Biochemist: The target is the tRNA threonylcarbamoyladenosine biosynthesis protein TsaE from a Tissierellia bacterium: MEYRSRSLEDTKQLAQAMAKKRPPIILLEGDLGAGKTTFTRFFAESLGITEPVTSPTFSIVKHYPEPVSFVHMDLYRIEDEEELYHIGFDDYLDADHVLIEWPEVAGDLLPENALRLSIRFDGDERVFEWEEADDPGL

The starting binder is a nanobody, numbered sequentially along its chain: QVQLQESGGGLVQPGGSLRLSCAASGSLSDNTAVGWYRQVPGKERELVATILGRRYTRFADSARGRFTISRGNAKNTVYLQMNNLKPEDTAVYYCWSVDVDDDEVQTWGQGTQVTVSS

Structure prediction before any mutation:
Amino acid sequence: MEYRSRSLEDTKQLAQAMAKKRPPIILLEGDLGAGKTTFTRFFAESLGITEPVTSPTFSIVKHYPEPVSFVHMDLYRIEDEEELYHIGFDDYLDADHVLIEWPEVAGDLLPENALRLSIRFDGDERVFEWEEADDPGL
Amino acid sequence: QVQLQESGGGLVQPGGSLRLSCAASGSLSDNTAVGWYRQVPGKERELVATILGRRYTRFADSARGRFTISRGNAKNTVYLQMNNLKPEDTAVYYCWSVDVDDDEVQTWGQGTQVTVSS
Repeated sequence: MEYRSRSLEDTKQLAQAMAKKRPPIILLEGDLGAGKTTFTRFFAESLGITEPVTSPTFSIVKHYPEPVSFVHMDLYRIEDEEELYHIGFDDYLDADHVLIEWPEVAGDLLPENALRLSIRFDGDERVFEWEEADDPGL
Repeated sequence: QVQLQESGGGLVQPGGSLRLSCAASGSLSDNTAVGWYRQVPGKERELVATILGRRYTRFADSARGRFTISRGNAKNTVYLQMNNLKPEDTAVYYCWSVDVDDDEVQTWGQGTQVTVSS
């Protein structure tokens, strides 16, 4: 499935549609600047999170406890699965919703029920891709 | 808003080397990733290399082992050292930056031509 975003409002609409599915885990793939953190901010807003959401590129994990337990991870700086074990990665997966940027290093540690979303540049636009089973509808 | 200016492009023979420079109009914070994209006419822009802070670097497979990326001491200049250049490296090279806290805050340079030809 493919979604073309030409504006922040288009990205917000997708984030809202995905949030309505109440996914326990979202995996965001894409290069730096593709729109992962922007999507994450709109997704968290749709869950009712009012605290400013920024990428935890350096802190690796941020937890937002209200109104739902939301965990935002950024694995950009993680080199292997051993580092994930050290930070207690599995324990964070118990939150109501977990969103992971740069998930590739986690490999087989990722749950099979995760929603995979990839984002790429296309000129000034962004293209979001996901599997048909995860289609949020209109 | 930071502005980016590339320099150092040109014509080089296969196997040669070239150093691209990207000068920012202001100081680049440790939260700013800077990198290089390249574009062959008729194709999408392709990531070449990025640097976050002073040491977190990433490279496209086509560049790994041949290119290096670094920040200058003044924190407002980023360099791409390209070694063992091949004809398929011919492209317009764009400097680019993004705030890792807010990835809608991005800047592109004007581009510099690199031509690898015998």

Structural biologist: All structures and effects on binding here are computed predictions, not laboratory measurements.

Biochemist: Evaluate tyrosine in place of the binder's Asn31 and glutamine in place of Arg58: better binder, worse, or equivalent?

Structural biologist: A worse binder, by prediction. In CDR1, Tyr31 rests against target Phe58, which asparagine only grazes. In CDR2, Gln58 still touches target Tyr76 and Trp102 but loses arginine's hydrogen bond to the Tyr76 backbone. That loss may outweigh the added packing. The starting design remains the running best.

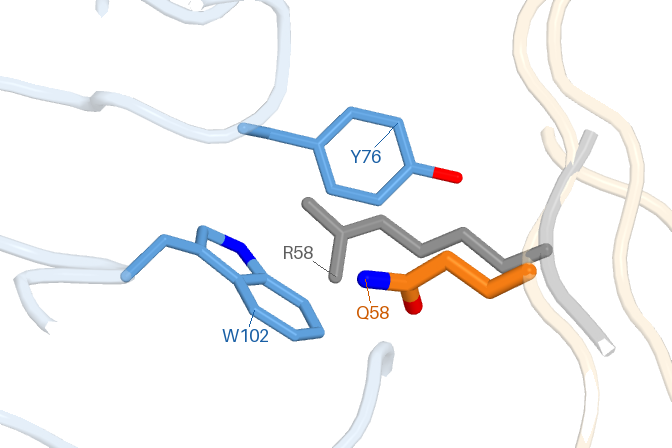
Glutamine in place of Arg58 near target Tyr76 and Trp102, with the old side chain gray, the new one orange and target residues blue. Each close-up shows one of several predicted models, with close polar atoms joined by dashes; the description keeps to bonds found in a majority of the models.

Biochemist: Would the mutant with glutamates in place of Tyr56 and Gln106 bind less well than the running best?

Structural biologist: No, it is predicted to bind better. In CDR2, Glu56 turns a hydrogen bond with target Arg77 into a salt bridge. In CDR3, Glu106 gives up target Gly33, keeps Phe121 and pairs with Arg126. Binder Val100 and Asp101 also gain backbone hydrogen bonds to the target. Matching arginines with carboxylates plausibly helps, though neither substitution can be credited alone. Both carry forward.

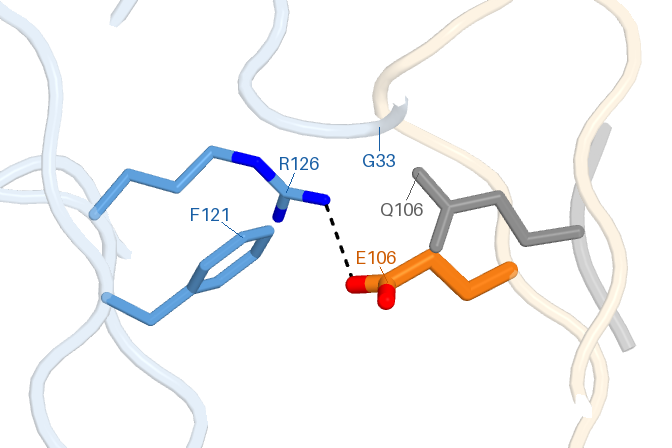
Glutamate in place of Gln106, with target Gly33, Phe121 and Arg126.

Biochemist: How is the thermodynamic favourability of binding affected by serine in place of Asp103 and tyrosine in place of Glu104?

Structural biologist: It drops sharply in the prediction, and the mutant cannot be placed reliably. In the running best, CDR3's Asp103 hydrogen-bonds to the target backbone from Gly35 through Thr38, while Glu104 lies against target Leu8 and Thr11. Successive backbone NH groups make a good cradle for an anion, which short, neutral serine would probably fill poorly.

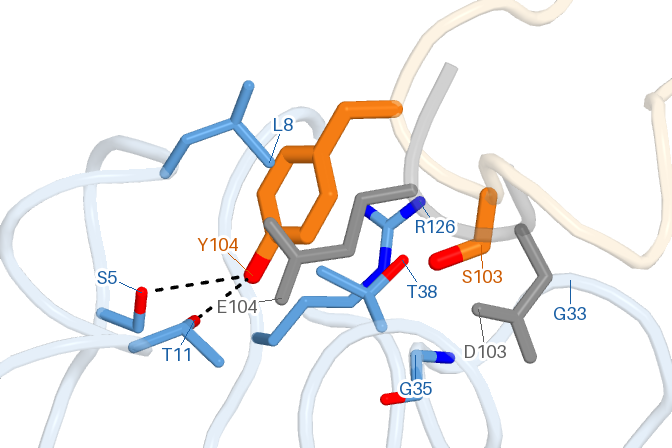
Serine and tyrosine in place of Asp103 and Glu104, near target Leu8, Thr11, Gly35 and Thr38.

Biochemist: Does serine in place of Asp30, with glutamate in place of Asp101, cost us anything in binding?

Structural biologist: Yes, much of the predicted binding is lost. Either residue at CDR1 position 30 just brushes target Phe58. In CDR3, Glu101 still bonds to the target's Ser55 backbone but loses Arg41 and Thr54, and neighbouring Val100 lets go of target Thr37 and Ser55. Other contacts form, however, so the size of the drop is not fully explained.

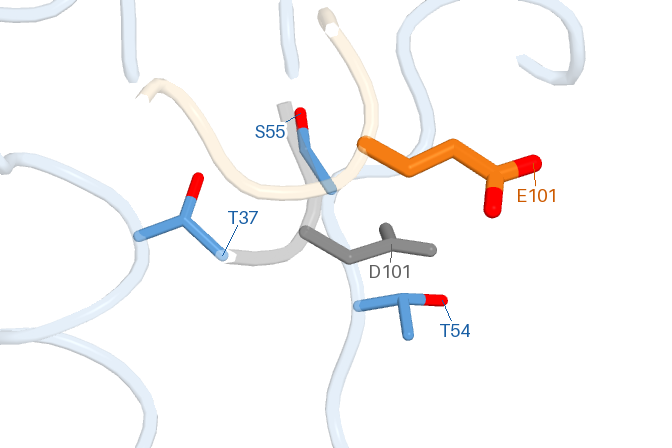
Glutamate in place of Asp101, with target Thr37, Thr54 and Ser55.

Biochemist: Tell me whether tyrosine in place of Arg58 and glutamine in place of Glu104 leave binding better or worse than the running best.

Structural biologist: Worse, as modelled. Tyr58 hardly reaches target Tyr76, giving up arginine's hydrogen bond and its packing against Tyr76 and Trp102. Gln104 retains the hydrogen bond to target Thr11 and adds others to Ser7 and Thr38. Position 58 looks the likelier cause, although binder Asp103 also loses a backbone bond to target Gly35.

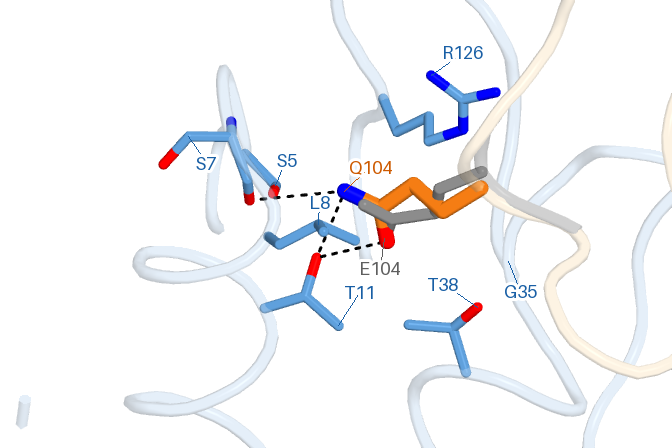
Glutamine in place of Glu104, with target Ser7, Leu8, Thr11, Thr38 and Arg126.

Biochemist: How do you rate leucine in place of Asn31 with tryptophan in place of Gly53: better, worse, or equivalent?

Structural biologist: A far worse predicted binder, with no trustworthy placement. Both original residues sit at the fringe of target Phe58. Tryptophan might crowd CDR2 or disfavour a backbone shape that glycine allows, but the contacts do not settle it.

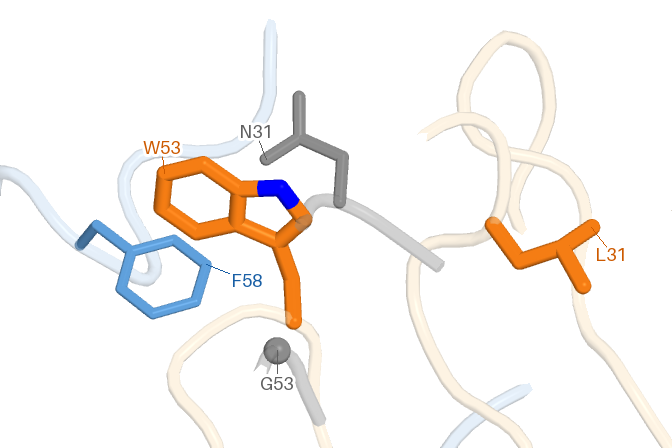
Leucine and tryptophan in place of Asn31 and Gly53, overlaid on the running best's pose near target Phe58.

Biochemist: Would valine in place of Arg58 and tyrosine in place of Glu106 make it bind less well?

Structural biologist: Yes, far less well, the prediction says, and the binding geometry becomes uncertain. Valine's side chain cannot hydrogen-bond to the backbone of target Tyr76, and tyrosine cannot reproduce the salt bridge to target Arg126. Removing polar links from two loops together may be too much.

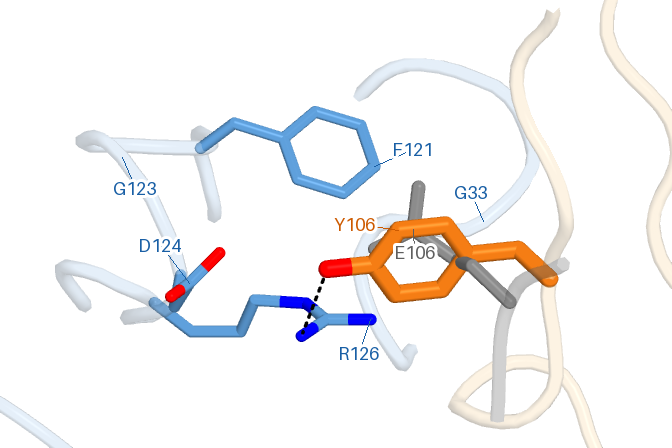
Tyrosine in place of Glu106, with target Gly33, Phe121 and Arg126.

Biochemist: What happens to the favourability of binding with tyrosine in place of Asp101 and glutamate in place of Asp102?

Structural biologist: It is computed to fall steeply, leaving no dependable complex to inspect. Beforehand, binder Asp101 touches target Arg41, Thr54 and Ser55, and Asp102 forms a salt bridge with Arg41. A bulky ring beside a lengthened acid may fit this stretch of CDR3 badly.

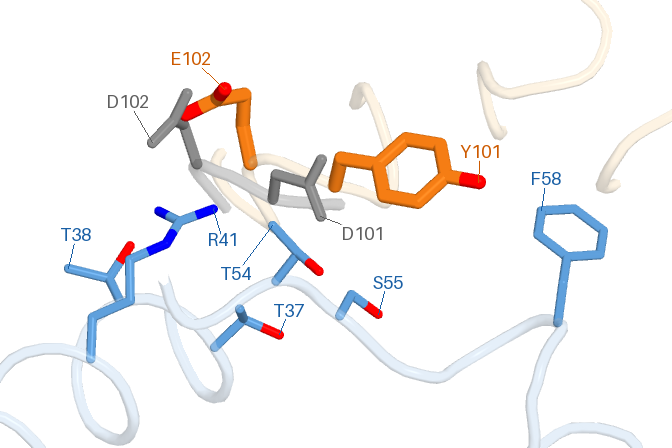
Tyrosine and glutamate in place of Asp101 and Asp102, near target Arg41, Thr54 and Ser55.

Biochemist: Is there a cost to tryptophan in place of Arg58 and asparagine in place of Asp102?

Structural biologist: Yes, a large predicted loss of binding, with no convincing pose. Asparagine lacks the charge that pairs with target Arg41, and tryptophan probably cannot mimic arginine's flexible reach to the backbone of target Tyr76. Either could be responsible.

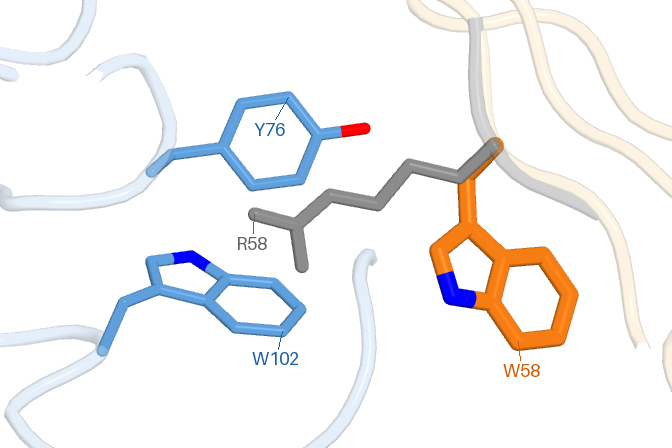
Tryptophan in place of Arg58, overlaid on the running best's pose beside target Tyr76 and Trp102.

Biochemist: Do threonine in place of Asp101 and phenylalanine in place of Glu104 leave binding better or worse?

Structural biologist: Much worse in the model, which cannot settle on an orientation. Phenylalanine cannot make glutamate's hydrogen bond to target Thr11, while branched, neutral threonine may disturb the contacts with target Thr54 and Ser55. This mutant cannot separate those effects.

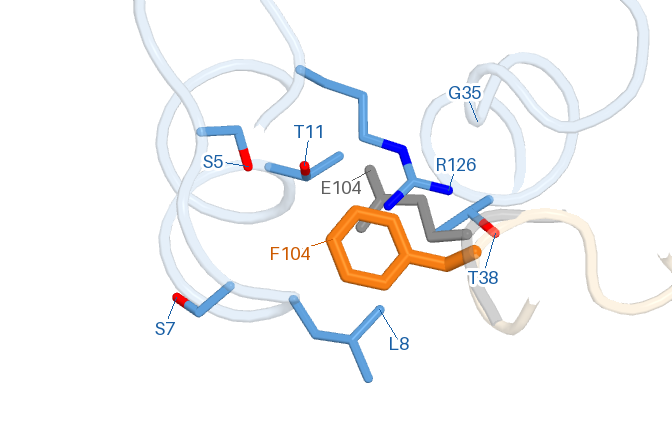
Phenylalanine in place of Glu104, with target Leu8, Thr11, Thr38 and Arg126.

Biochemist: Evaluate serine in place of Asn31 together with phenylalanine in place of Glu56.

Structural biologist: A far worse binder is predicted. Ser31, like asparagine, only skims target Phe58. Phe56 still leans on target Arg77 but cannot form the salt bridge, and binder Glu104 loses its backbone hydrogen bond to target Arg126. I infer that opposite charge suits Arg77 better than packing alone.

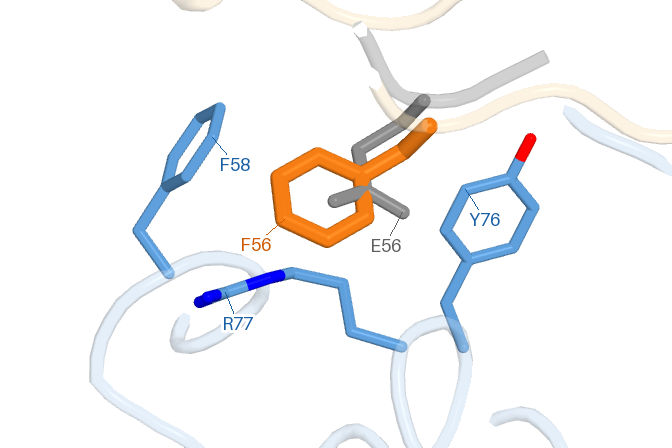
Phenylalanine in place of Glu56, with target Phe58, Tyr76 and Arg77.

Biochemist: Would a mutant with asparagine in place of Asp101 and leucine in place of Asp103 bind less well?

Structural biologist: Yes, it is expected to bind far less well, and its position is unresolved. Leucine resembles aspartate in shape, but its side chain accepts no hydrogen bonds. It would presumably leave the target backbone from Gly35 to Thr38 without a partner. Neutralising binder position 101 may add to the damage.

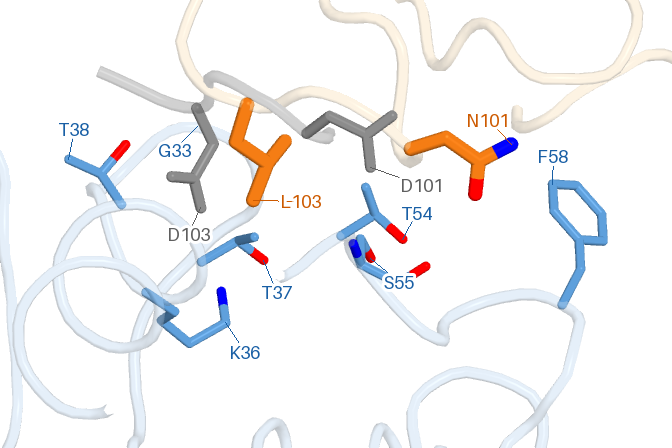
Asparagine and leucine in place of Asp101 and Asp103, near target Lys36, Thr37, Thr38 and Ser55.

Biochemist: How does favourability respond to asparagine in place of Asp101 with alanine in place of Asp103?

Structural biologist: It goes far down in the prediction, again without a credible pose. Alanine is too small for crowding to be a likely cause, which points to the missing carboxylate. Both mutants share Asn101, though, so position 103 is not isolated.

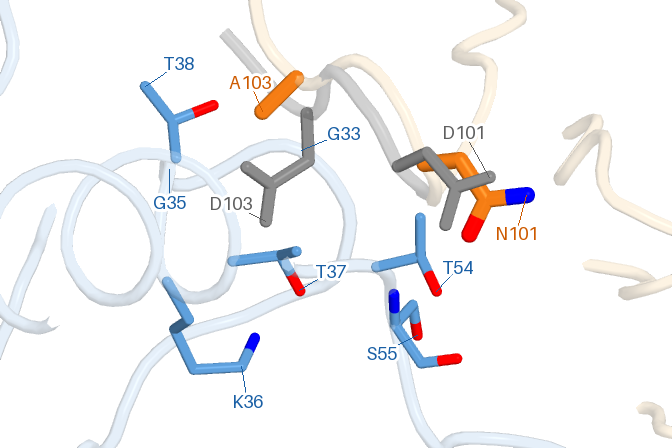
Asparagine and alanine in place of Asp101 and Asp103, overlaid on the running best's pose near target Gly35 to Thr38, Thr54 and Ser55.

Biochemist: Do tryptophan in place of Glu104 and glutamine in place of Glu106 cost us any binding?

Structural biologist: No, predicted binding improves. Trp104 loses the hydrogen bond to target Thr11 but spreads across Ser7, Leu8, Thr11, Thr38 and Arg126. Gln106, the starting residue, trades the salt bridge with target Arg126 for a hydrogen bond to the Gly33 backbone. The broad indole and restored bond may together outweigh the losses, which include binder Asp102's salt bridge to target Arg41. This becomes the running best.

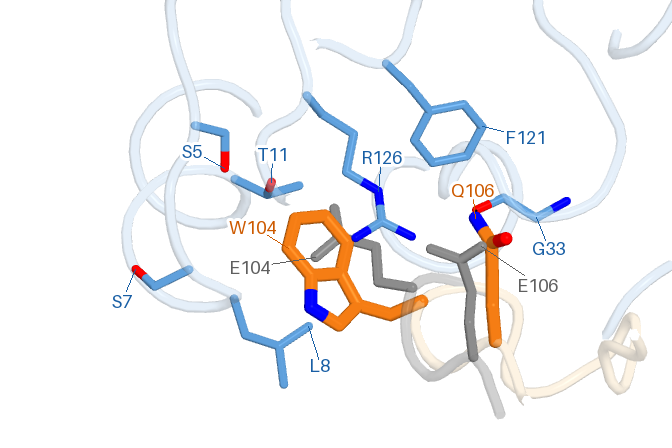
Tryptophan and glutamine in place of Glu104 and Glu106, near target Ser7, Leu8, Gly33, Phe121 and Arg126.

Biochemist: Tell me whether phenylalanine in place of Ala33 and glutamate in place of Asp101 leave binding better or worse.

Structural biologist: Better, by prediction, and both are kept. In CDR1, alanine scarcely reaches target Leu32, whereas Phe33 presses against Leu32 and Tyr76, natural partners for a hydrophobic ring. The longer Glu101 forms a salt bridge with target Arg41 while holding Thr54 and Ser55, and binder Val100 picks up target Thr57. Glu101 fares badly in the earlier Ser30 mutant, so context seems to matter; perhaps Arg41 is more available once binder Asp102 releases it.

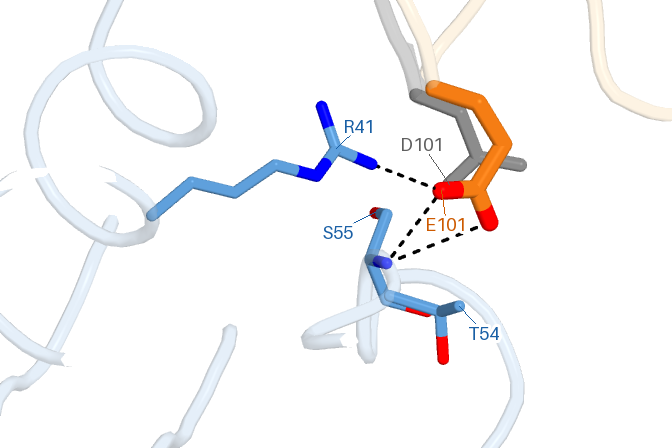
Glutamate in place of Asp101, with target Arg41, Thr54 and Ser55.

Biochemist: Evaluate isoleucine in place of Leu52 and asparagine in place of Asp103: better, worse, or equivalent?

Structural biologist: Far worse in predicted binding, with no reliable arrangement. Leu52 in CDR2 contacts target Phe58, and moving its branch point could spoil that fit. Asparagine keeps aspartate's size but not its charge, consistent with the target's Gly35 to Thr38 backbone preferring an anion.

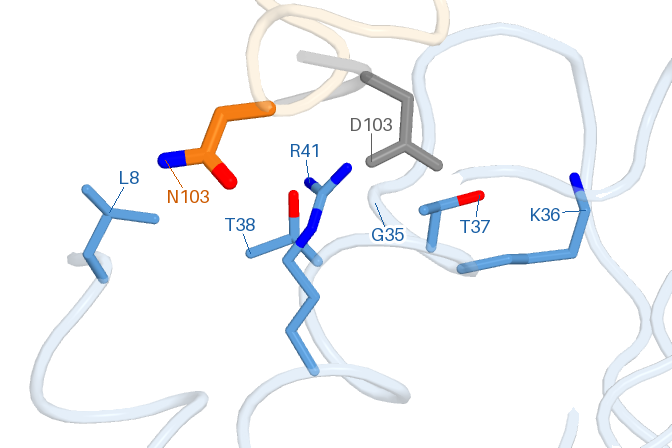
Asparagine in place of Asp103, overlaid on the running best's pose near target Gly35, Lys36, Thr37 and Thr38.

Biochemist: Would isoleucine in place of Val98 and threonine in place of Glu101 weaken binding relative to the running best?

Structural biologist: Yes, greatly, as modelled. Ile98 touches target Gly33 just as valine does. Thr101, however, loses target Arg41 and Thr54 and only grazes Ser55, suggesting that it lacks the reach and charge needed. Binder Asp103 also loses its backbone bond to target Gly35, and Gln106 slips off target Gly33.

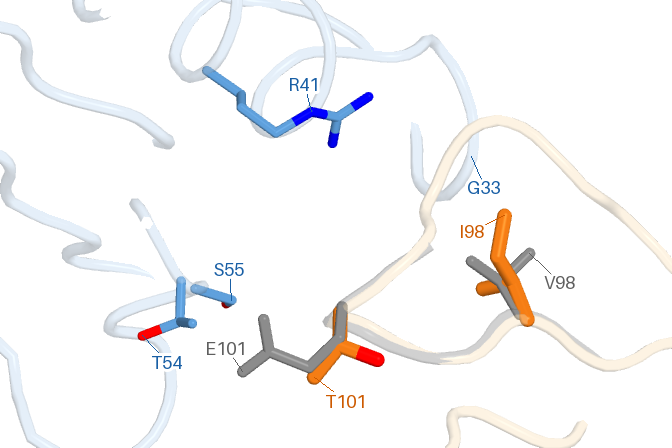
Isoleucine and threonine in place of Val98 and Glu101, near target Gly33, Arg41, Thr54 and Ser55.

Biochemist: Which design is best overall?

Structural biologist: The one carrying Phe33, Glu56, Glu101 and Trp104, with Gln106 restored. It has a confidently modelled interface and is predicted to bind far better than the start: QVQLQESGGGLVQPGGSLRLSCAASGSLSDNTFVGWYRQVPGKERELVATILGRRETRFADSARGRFTISRGNAKNTVYLQMNNLKPEDTAVYYCWSVDVEDDWVQTWGQGTQVTVSS

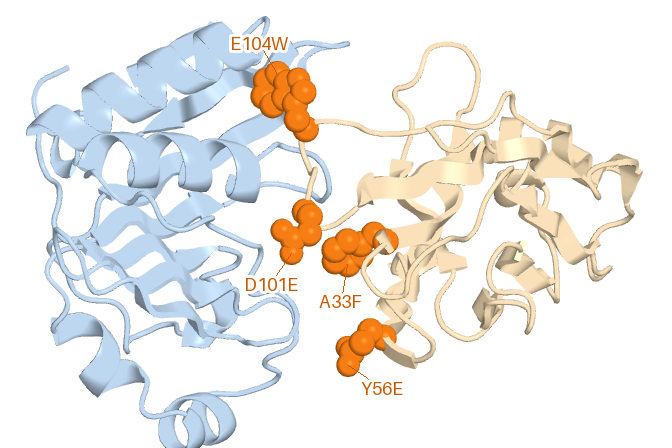
The whole final complex, with the target pale blue, the binder pale orange and side chains that differ from the start as orange spheres.

Biochemist: What does this target want from a binder?

Structural biologist: The predictions favour well-placed acids: Asp103 against the target backbone around Gly35 to Thr38, Glu56 at target Arg77 and, in the final setting, Glu101 at target Arg41. They also favour aromatic packing, with Phe33 on target Leu32 and Tyr76 and Trp104 across target Leu8 and Arg126. Binder Arg58 supplies a long hydrogen-bond donor to the Tyr76 backbone, while Leu52 and Gln106 cover target Phe58 and Phe121 respectively.

They argue against neutral residues at binder position 103, replacing Arg58, threonine at 101 and phenylalanine at 56. Nor is any ring at 104 a guarantee, since the tyrosine and phenylalanine mutants do poorly. Because the substitutions all come in pairs, each preference is an inference, but together they favour preserving the hydrogen bonds to the target's backbone and building charge pairs and packing around them.